Student: The target is a C39 family peptidase from Pseudomonas: MERAMPKVKPSTGGIYAQDVADLMRSEGVPASAFGNRNVADLTRYTSSGTPVVVRIADRIGGSDFSHFVVVDGVTTRNGVAVVAIRDPHGAQYFSPVATFEKNFTGEVVVPRSALK

The starting design is a 67-residue minibinder: MSELQKYVDKLEDELKGAKSKNDVLRIYLEYFVAFVDAVYKEGFSSEEVNKLLKEFRKLIKKYLKKQ

The two are predicted to dock like this:
Amino acid sequence: MERAMPKVKPSTGGIYAQDVADLMRSEGVPASAFGNRNVADLTRYTSSGTPVVVRIADRIGGSDFSHFVVVDGVTTRNGVAVVAIRDPHGAQYFSPVATFEKNFTGEVVVPRSALK
Amino acid sequence: MSELQKYVDKLEDELKGAKSKNDVLRIYLEYFVAFVDAVYKEGFSSEEVNKLLKEFRKLIKKYLKKQ
Repeated sequence: MERAMPKVKPSTGGIYAQDVADLMRSEGVPASAFGNRNVADLTRYTSSGTPVVVRIADRIGGSDFSHFVVVDGVTTRNGVAVVAIRDPHGAQYFSPVATFEKNFTGEVVVPRSALK
Repeated sequence: MSELQKYVDKLEDELKGAKSKNDVLRIYLEYFVAFVDAVYKEGFSSEEVNKLLKEFRKLIKKYLKKQ
């Protein structure tokens, strides 16, 4: 998979987790894409400090758009379970799990080091 | 400097402060995901995109080795 980008339509608003994993692999960062994941899976993947990429739906602009964010971990803040997020278009923040679950598509890109 | 070049430049600046392989991965993923998203939304030539992907590749290899 030498040039993953030439066959992708550049005007589309999104890509799939497998495309991201393929690009990471071509960059020398072994990774796998999974669907149908939940927050317990994210907790497991990030438990040793390895970040993962997750796809979230962008409901503000329409139901067909989504984007990827980096999840650093799942933890508790002020008695609330939260997901630690790095959004490339914003700052690092913590999302309550209940809120995150409403938008999380279940798609994850997991670096090999998180798969033990 | 192109708008895409900024992702590579910022990536290198942040990687200089990384203290572990997980730090390197975290920094890389943040900028790489932003770069890929920008490419799909804005539409850039495949030649420019592939050139910058080579720069991402050089940087991740370099800084993973350092850890």

Where do they meet?

Tutor: The binder's second helix lies across a hydrophobic target patch including L23, M24, P51, V53 and F68, bordered by E27, D72 and R86. Its third helix reaches the target's E27 and V29. All structures and binding effects here are computed, not measured. Each candidate is compared with the template, the best design so far, and substitutions are always in the binder.

Student: Take R26N with Y40L. R26 forms a salt bridge with the target's D72 and lies against its R86, while Y40 touches its V8 and I15. Does this candidate gain or lose affinity?

Tutor: It is predicted to lose a great deal, with no reliable bound structure. Losing the salt bridge may matter, but the two substitutions can't be separated.

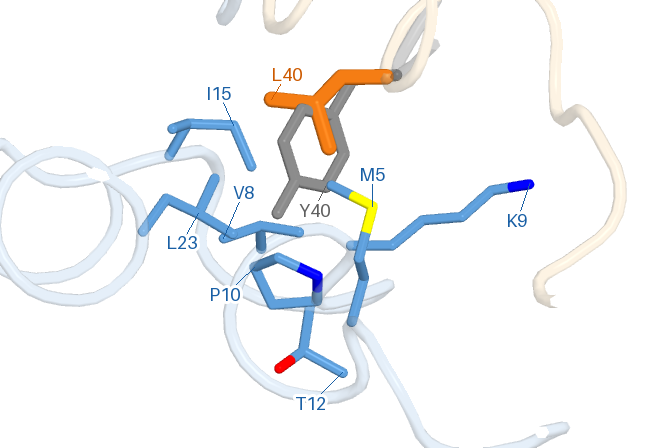
Y40L near the target's V8 and I15, with the old side chain gray, the new one orange and target residues blue. Dashes in these pictures mark polar contacts in a single prediction; some don't hold up in repeat predictions, and the text doesn't count them.

Student: E42 has no lasting contact with the target. Is E42D likely to gain or lose affinity?

Tutor: Likely neither, as modelled. D42 also stays clear of the target, which probably explains the tolerance. The template stays.

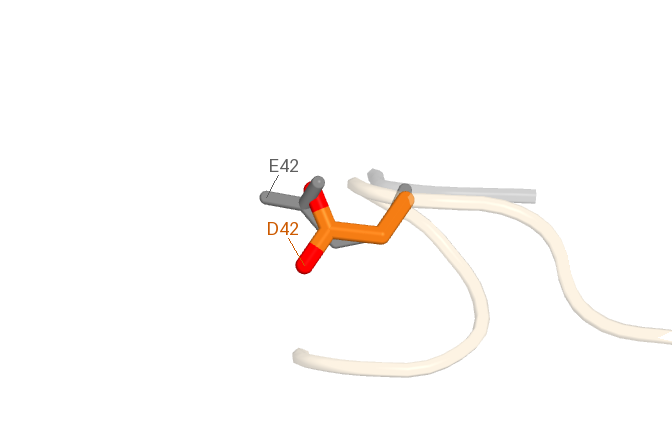
E42D, with no target residue close enough to draw.

Student: R57 rests against the target's E27 and makes a backbone hydrogen bond with it. Is R57W a downgrade?

Tutor: Yes, a large predicted downgrade, with no convincing placement on the target. A bulky, rigid ring may fit poorly at this polar edge.

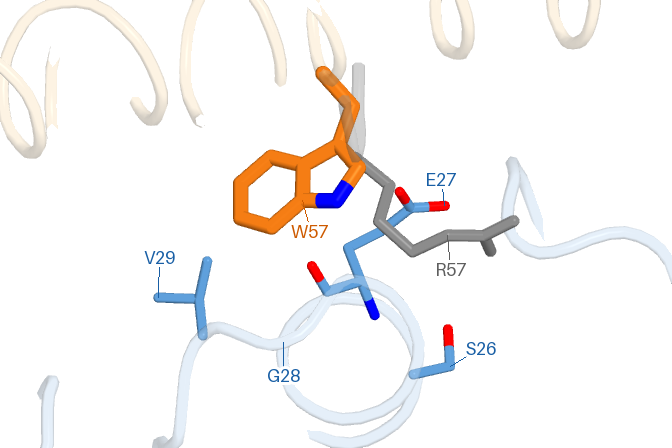
R57W near the target's E27 and V29.

Student: Now R26N with L29E. R26 pairs with the target's D72, and L29 nestles among its M24, P51 and V53. Does this hurt binding?

Tutor: Yes, predicted binding suffers badly, and no dependable complex emerges. Burying a carboxylate among hydrophobic groups should be costly, though R26N may contribute.

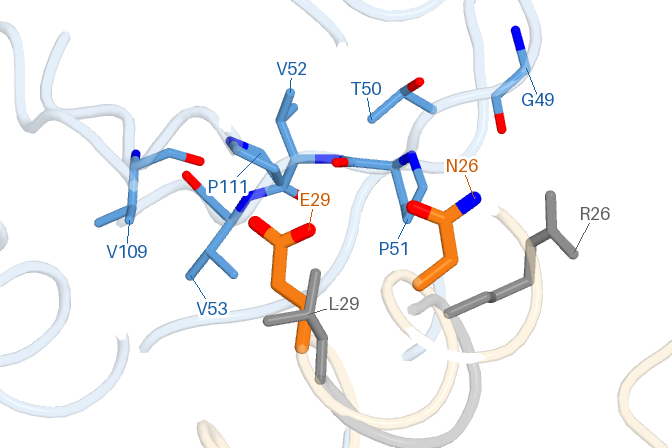
L29E and R26N, laid onto the earlier design's pose, near the target's P51 and V53.

Student: What about L29Y with E30D? L29 fills that same patch, and E30 forms a salt bridge with the target's R86. Should this enhance or reduce affinity?

Tutor: A sharp reduction is expected, again without a trustworthy structure. Tyrosine may overfill leucine's space, but E30D clouds the attribution.

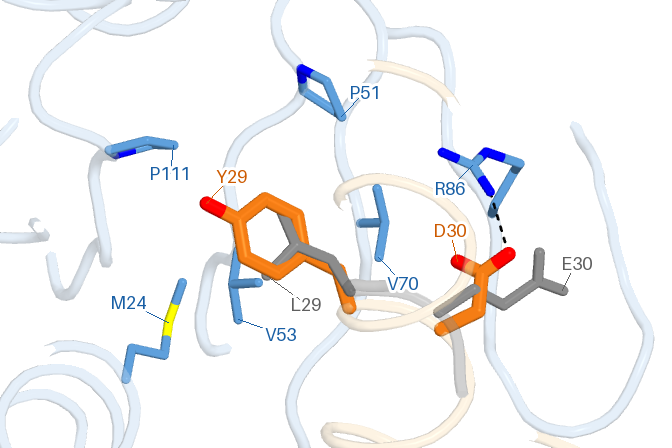
L29Y and E30D near the target's M24, V53 and R86.

Student: D37 touches and hydrogen-bonds to the target's H89. Does D37N gain or lose affinity?

Tutor: It gains predicted affinity and becomes the template. N37 instead lies against the target's H67 and hydrogen-bonds to its F68 backbone. Asparagine can donate a hydrogen bond as well as accept one, which may suit that strand.

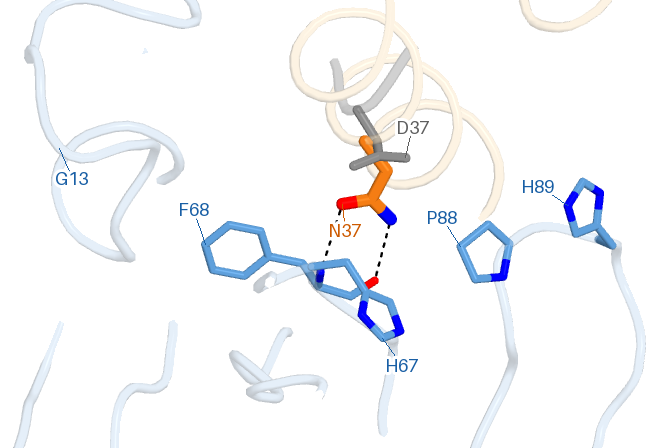
D37N near the target's H67, F68 and H89.

Student: F32 contacts the target's L23, M24 and E27. How is F32L likely to fare?

Tutor: Predicted affinity holds, and the template stays. L32 keeps only the target's L23, but binder Y28 gains a hydrogen bond to its E27. Such shifts may offset the lost packing.

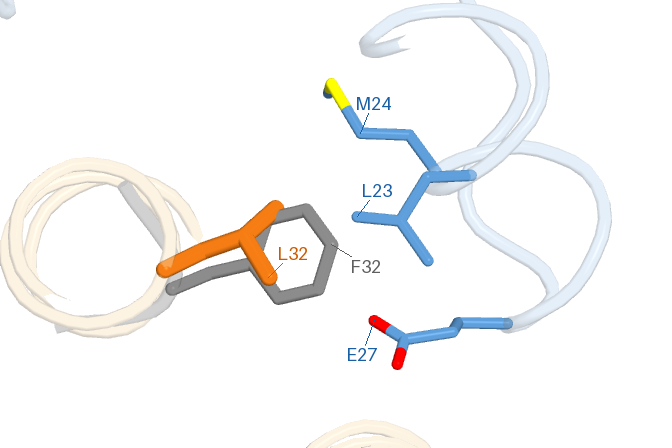
F32L near the target's L23, M24 and E27.

Student: Consider R57E with I60L. R57 has its backbone hydrogen bond with the target's E27, and I60 only grazes its E27 and V29. Is this a downgrade?

Tutor: No, a predicted upgrade, and both carry forward. E57 keeps the hydrogen bond and adds a salt bridge to the target's R3, while L60 remains marginal. The bridge may outweigh repulsion from the target's E27, though neither substitution is isolated.

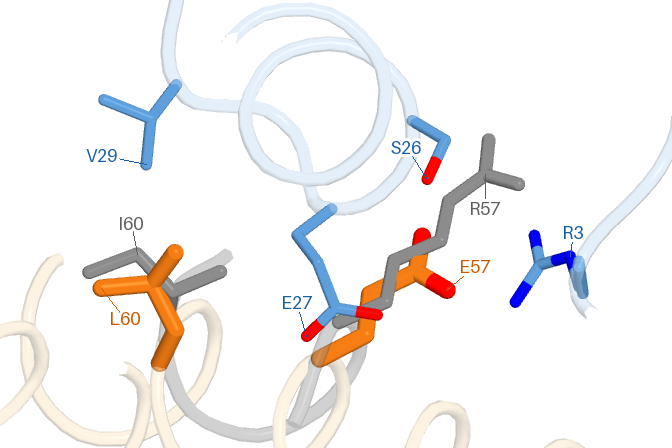
R57E and I60L near the target's R3, E27 and V29.

Student: L25 sits against the target's V29, P51 and P111. Does L25E hurt binding?

Tutor: Yes, in the prediction. E25 makes no lasting contact, probably because a charged side chain prefers water to this nonpolar surface.

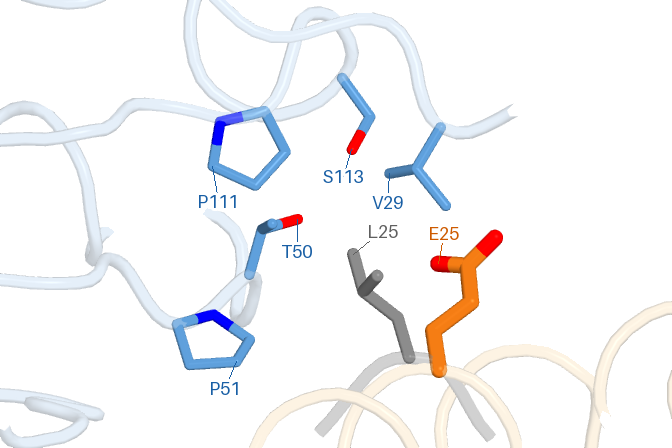
L25E near the target's V29, P51 and P111.

Student: Next, R26H with Y31E. R26 now leans on the target's similarly charged R86, and Y31 lies on its P88, hydrogen-bonding to the backbone. Enhancing or reducing?

Tutor: It is expected to reduce affinity. H26 touches the target's P51 and R86 and hydrogen-bonds to its D72, but E31 scarcely reaches its P88. Losing the ring against proline is one plausible cause.

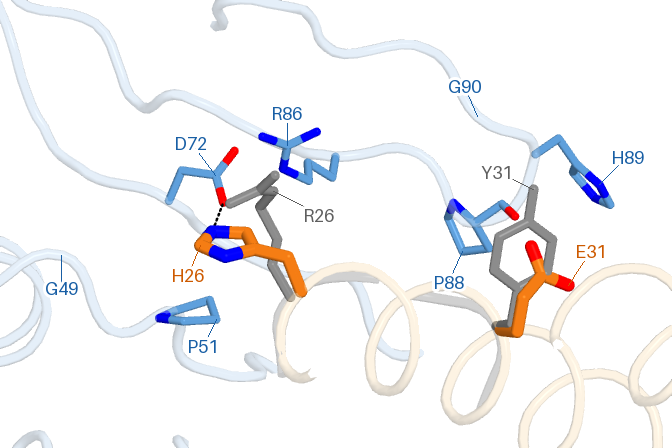
R26H and Y31E near the target's D72, R86 and P88.

Student: In N37F with E57R, the old residues link to the target's F68 backbone and to its R3 and E27, respectively. Is affinity gained or lost?

Tutor: Much is lost, by prediction. F37 touches the target's F65, H67 and F68 but lacks the hydrogen bond, and R57 lacks the bridge to its R3. Added packing apparently can't replace those polar links.

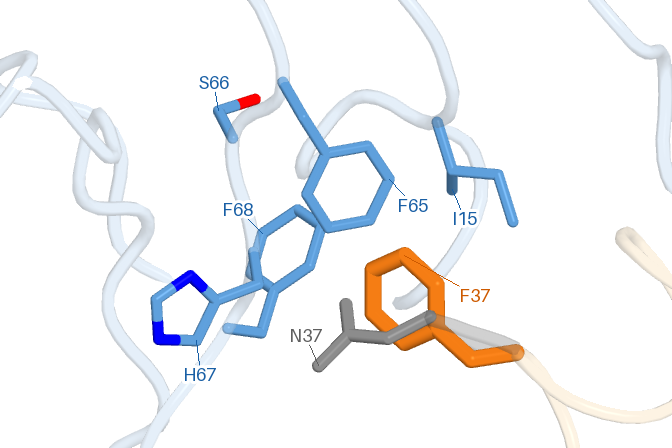
N37F near the target's F65, H67 and F68.

Student: Assess E30D with F56Y. E30 forms a salt bridge with the target's R86 and touches its P88, while F56 just brushes its E27.

Tutor: Affinity is predicted to fall. D30 keeps the bridge but loses the target's P88, and Y56 stays peripheral. Reach may matter more than charge at position 30.

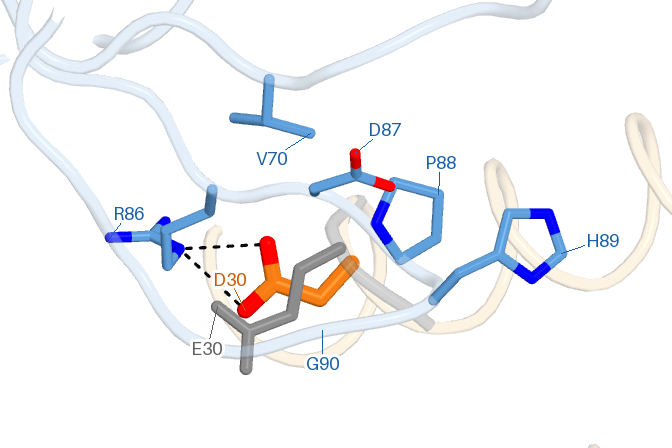
E30D near the target's R86 and P88.

Student: Is N22Q with E30I a downgrade? N22 hydrogen-bonds to the target's G49 backbone, and E30 contacts its R86 and P88.

Tutor: No, it is a computed upgrade and the new template. Q22 hydrogen-bonds to the target's S48 backbone and touches its G49. I30 lies against its R86 and P88 without a salt bridge, suggesting that nonpolar packing suffices, although Q22 could account for the gain.

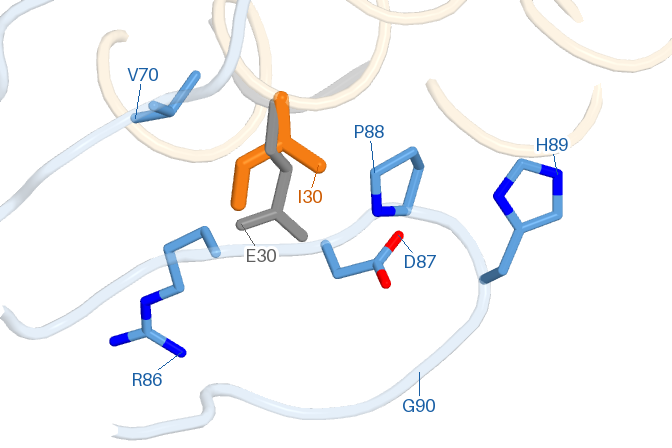
E30I near the target's R86 and P88.

Student: Y40 touches the target's P10 and I15, while L60 hardly meets its E27 and V29. Does Y40A with L60Y hurt binding?

Tutor: No, it helps predicted binding, and both join the template. A40 keeps the target's I15, which binder V36 now also reaches, and Y60 settles against its V29. A closer fit, the new ring, or both may be responsible.

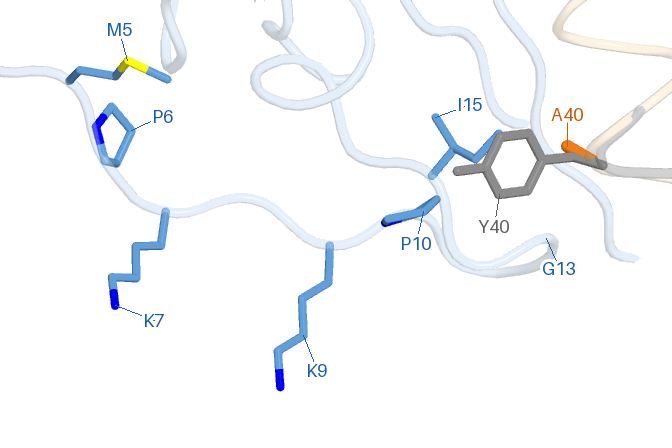
Y40A near the target's P10 and I15.

Student: Y28 hydrogen-bonds to the target's E27 and touches its V29, whereas V49 has no stable contact. What is expected of Y28L with V49M?

Tutor: A large drop in predicted affinity. Neither new residue holds a contact. Losing tyrosine's hydroxyl and ring seems the likelier cause, though M49 could disturb the binder itself.

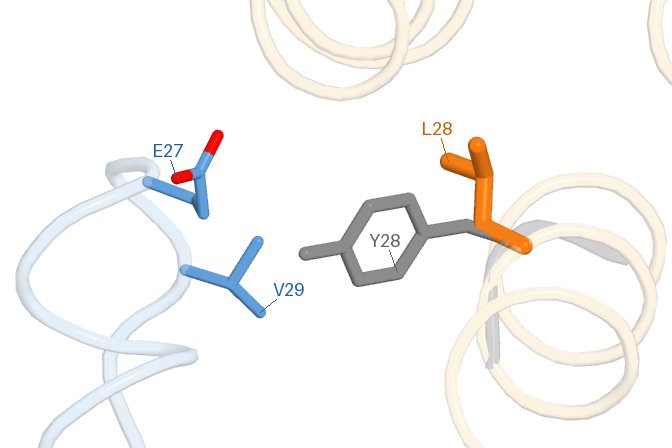
Y28L near the target's E27 and V29.

Student: N37 hydrogen-bonds to the target's F68 backbone, and E57 rests on its E27. Does N37D with E57D gain or lose affinity?

Tutor: It loses heavily in the model. D37 keeps the target's H67 but drops the hydrogen bond. D57 retains its backbone bond and the repulsion with the target's E27, yet loses the packing, and binder Y28 also lets go of that residue. Both substitutions may contribute.

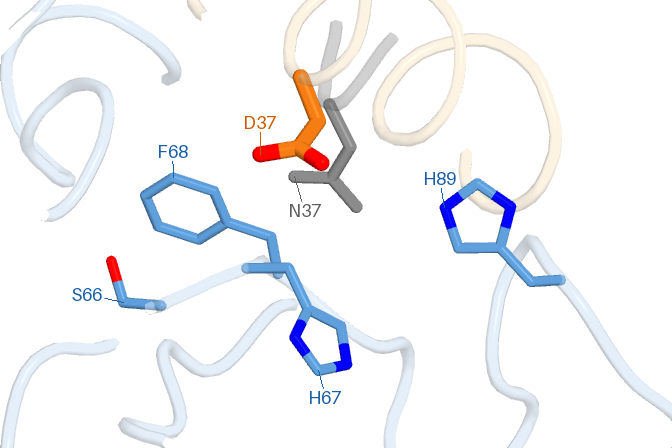
N37D near the target's H67 and F68.

Student: Y28 holds the target's E27 and V29, and I30 its R86 and P88. How is Y28K with I30L likely to fare?

Tutor: Predicted affinity falls steeply, with no credible complex. Lysine could pair with glutamate but may not replace the ring's packing. I30L's share is unknown.

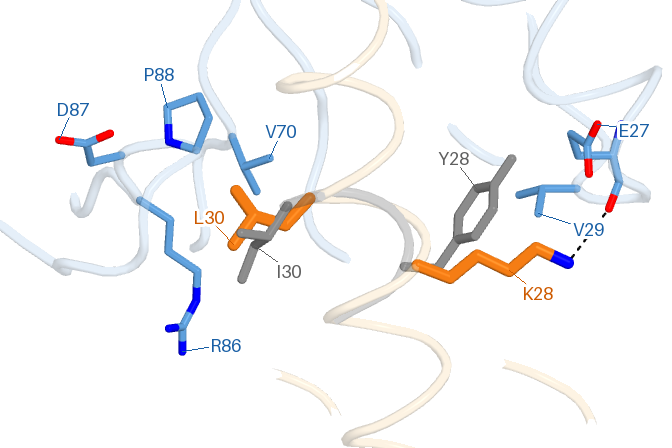
I30L and Y28K near the target's E27, V29, R86 and P88.

Student: Which design is best overall?

Tutor: The one carrying N22Q, E30I, D37N, Y40A, R57E and I60Y. Its interface is confidently modelled, and its predicted binding is far better than the starting design's.

Its sequence is: MSELQKYVDKLEDELKGAKSKQDVLRIYLIYFVAFVNAVAKEGFSSEEVNKLLKEFEKLYKKYLKKQ

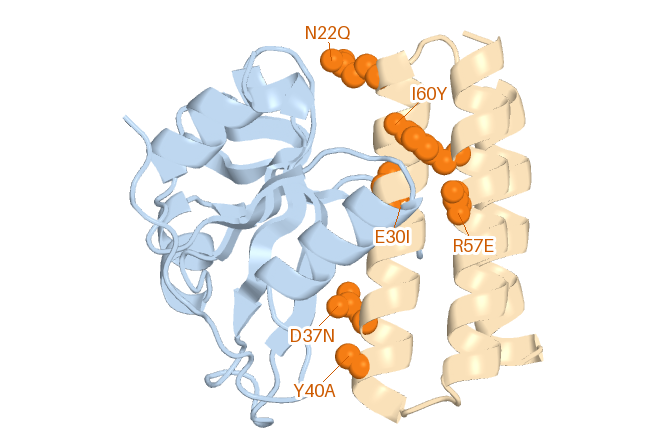
The final complex, with the target pale blue, the binder pale orange and side chains that differ from the start as orange spheres.

Student: So what does this target want?

Tutor: The predictions favor a hydrophobic face on the second helix: L25 on the target's P111, L29 among its M24, P51 and V53, and V33 on its V53, F68 and V70. Position 32 accepts phenylalanine or leucine, while I30 and Y31 cover the target's P88.

Around that face, they favor specific polar partners, most clearly N37 for the target's F68 backbone. The best design also has Y28 and E57 at the target's E27, R26 at its D72 and Q22 at its S48, with a small A40 by its I15 and an aromatic Y60 on its V29.

They disfavor glutamate at 25, aspartate at 37 and tryptophan at 57. With less certainty, since these come in pairs, they argue against charge or extra bulk at 29, aspartate at 30 or 57, phenylalanine at 37, and replacing R26, Y28 or Y31.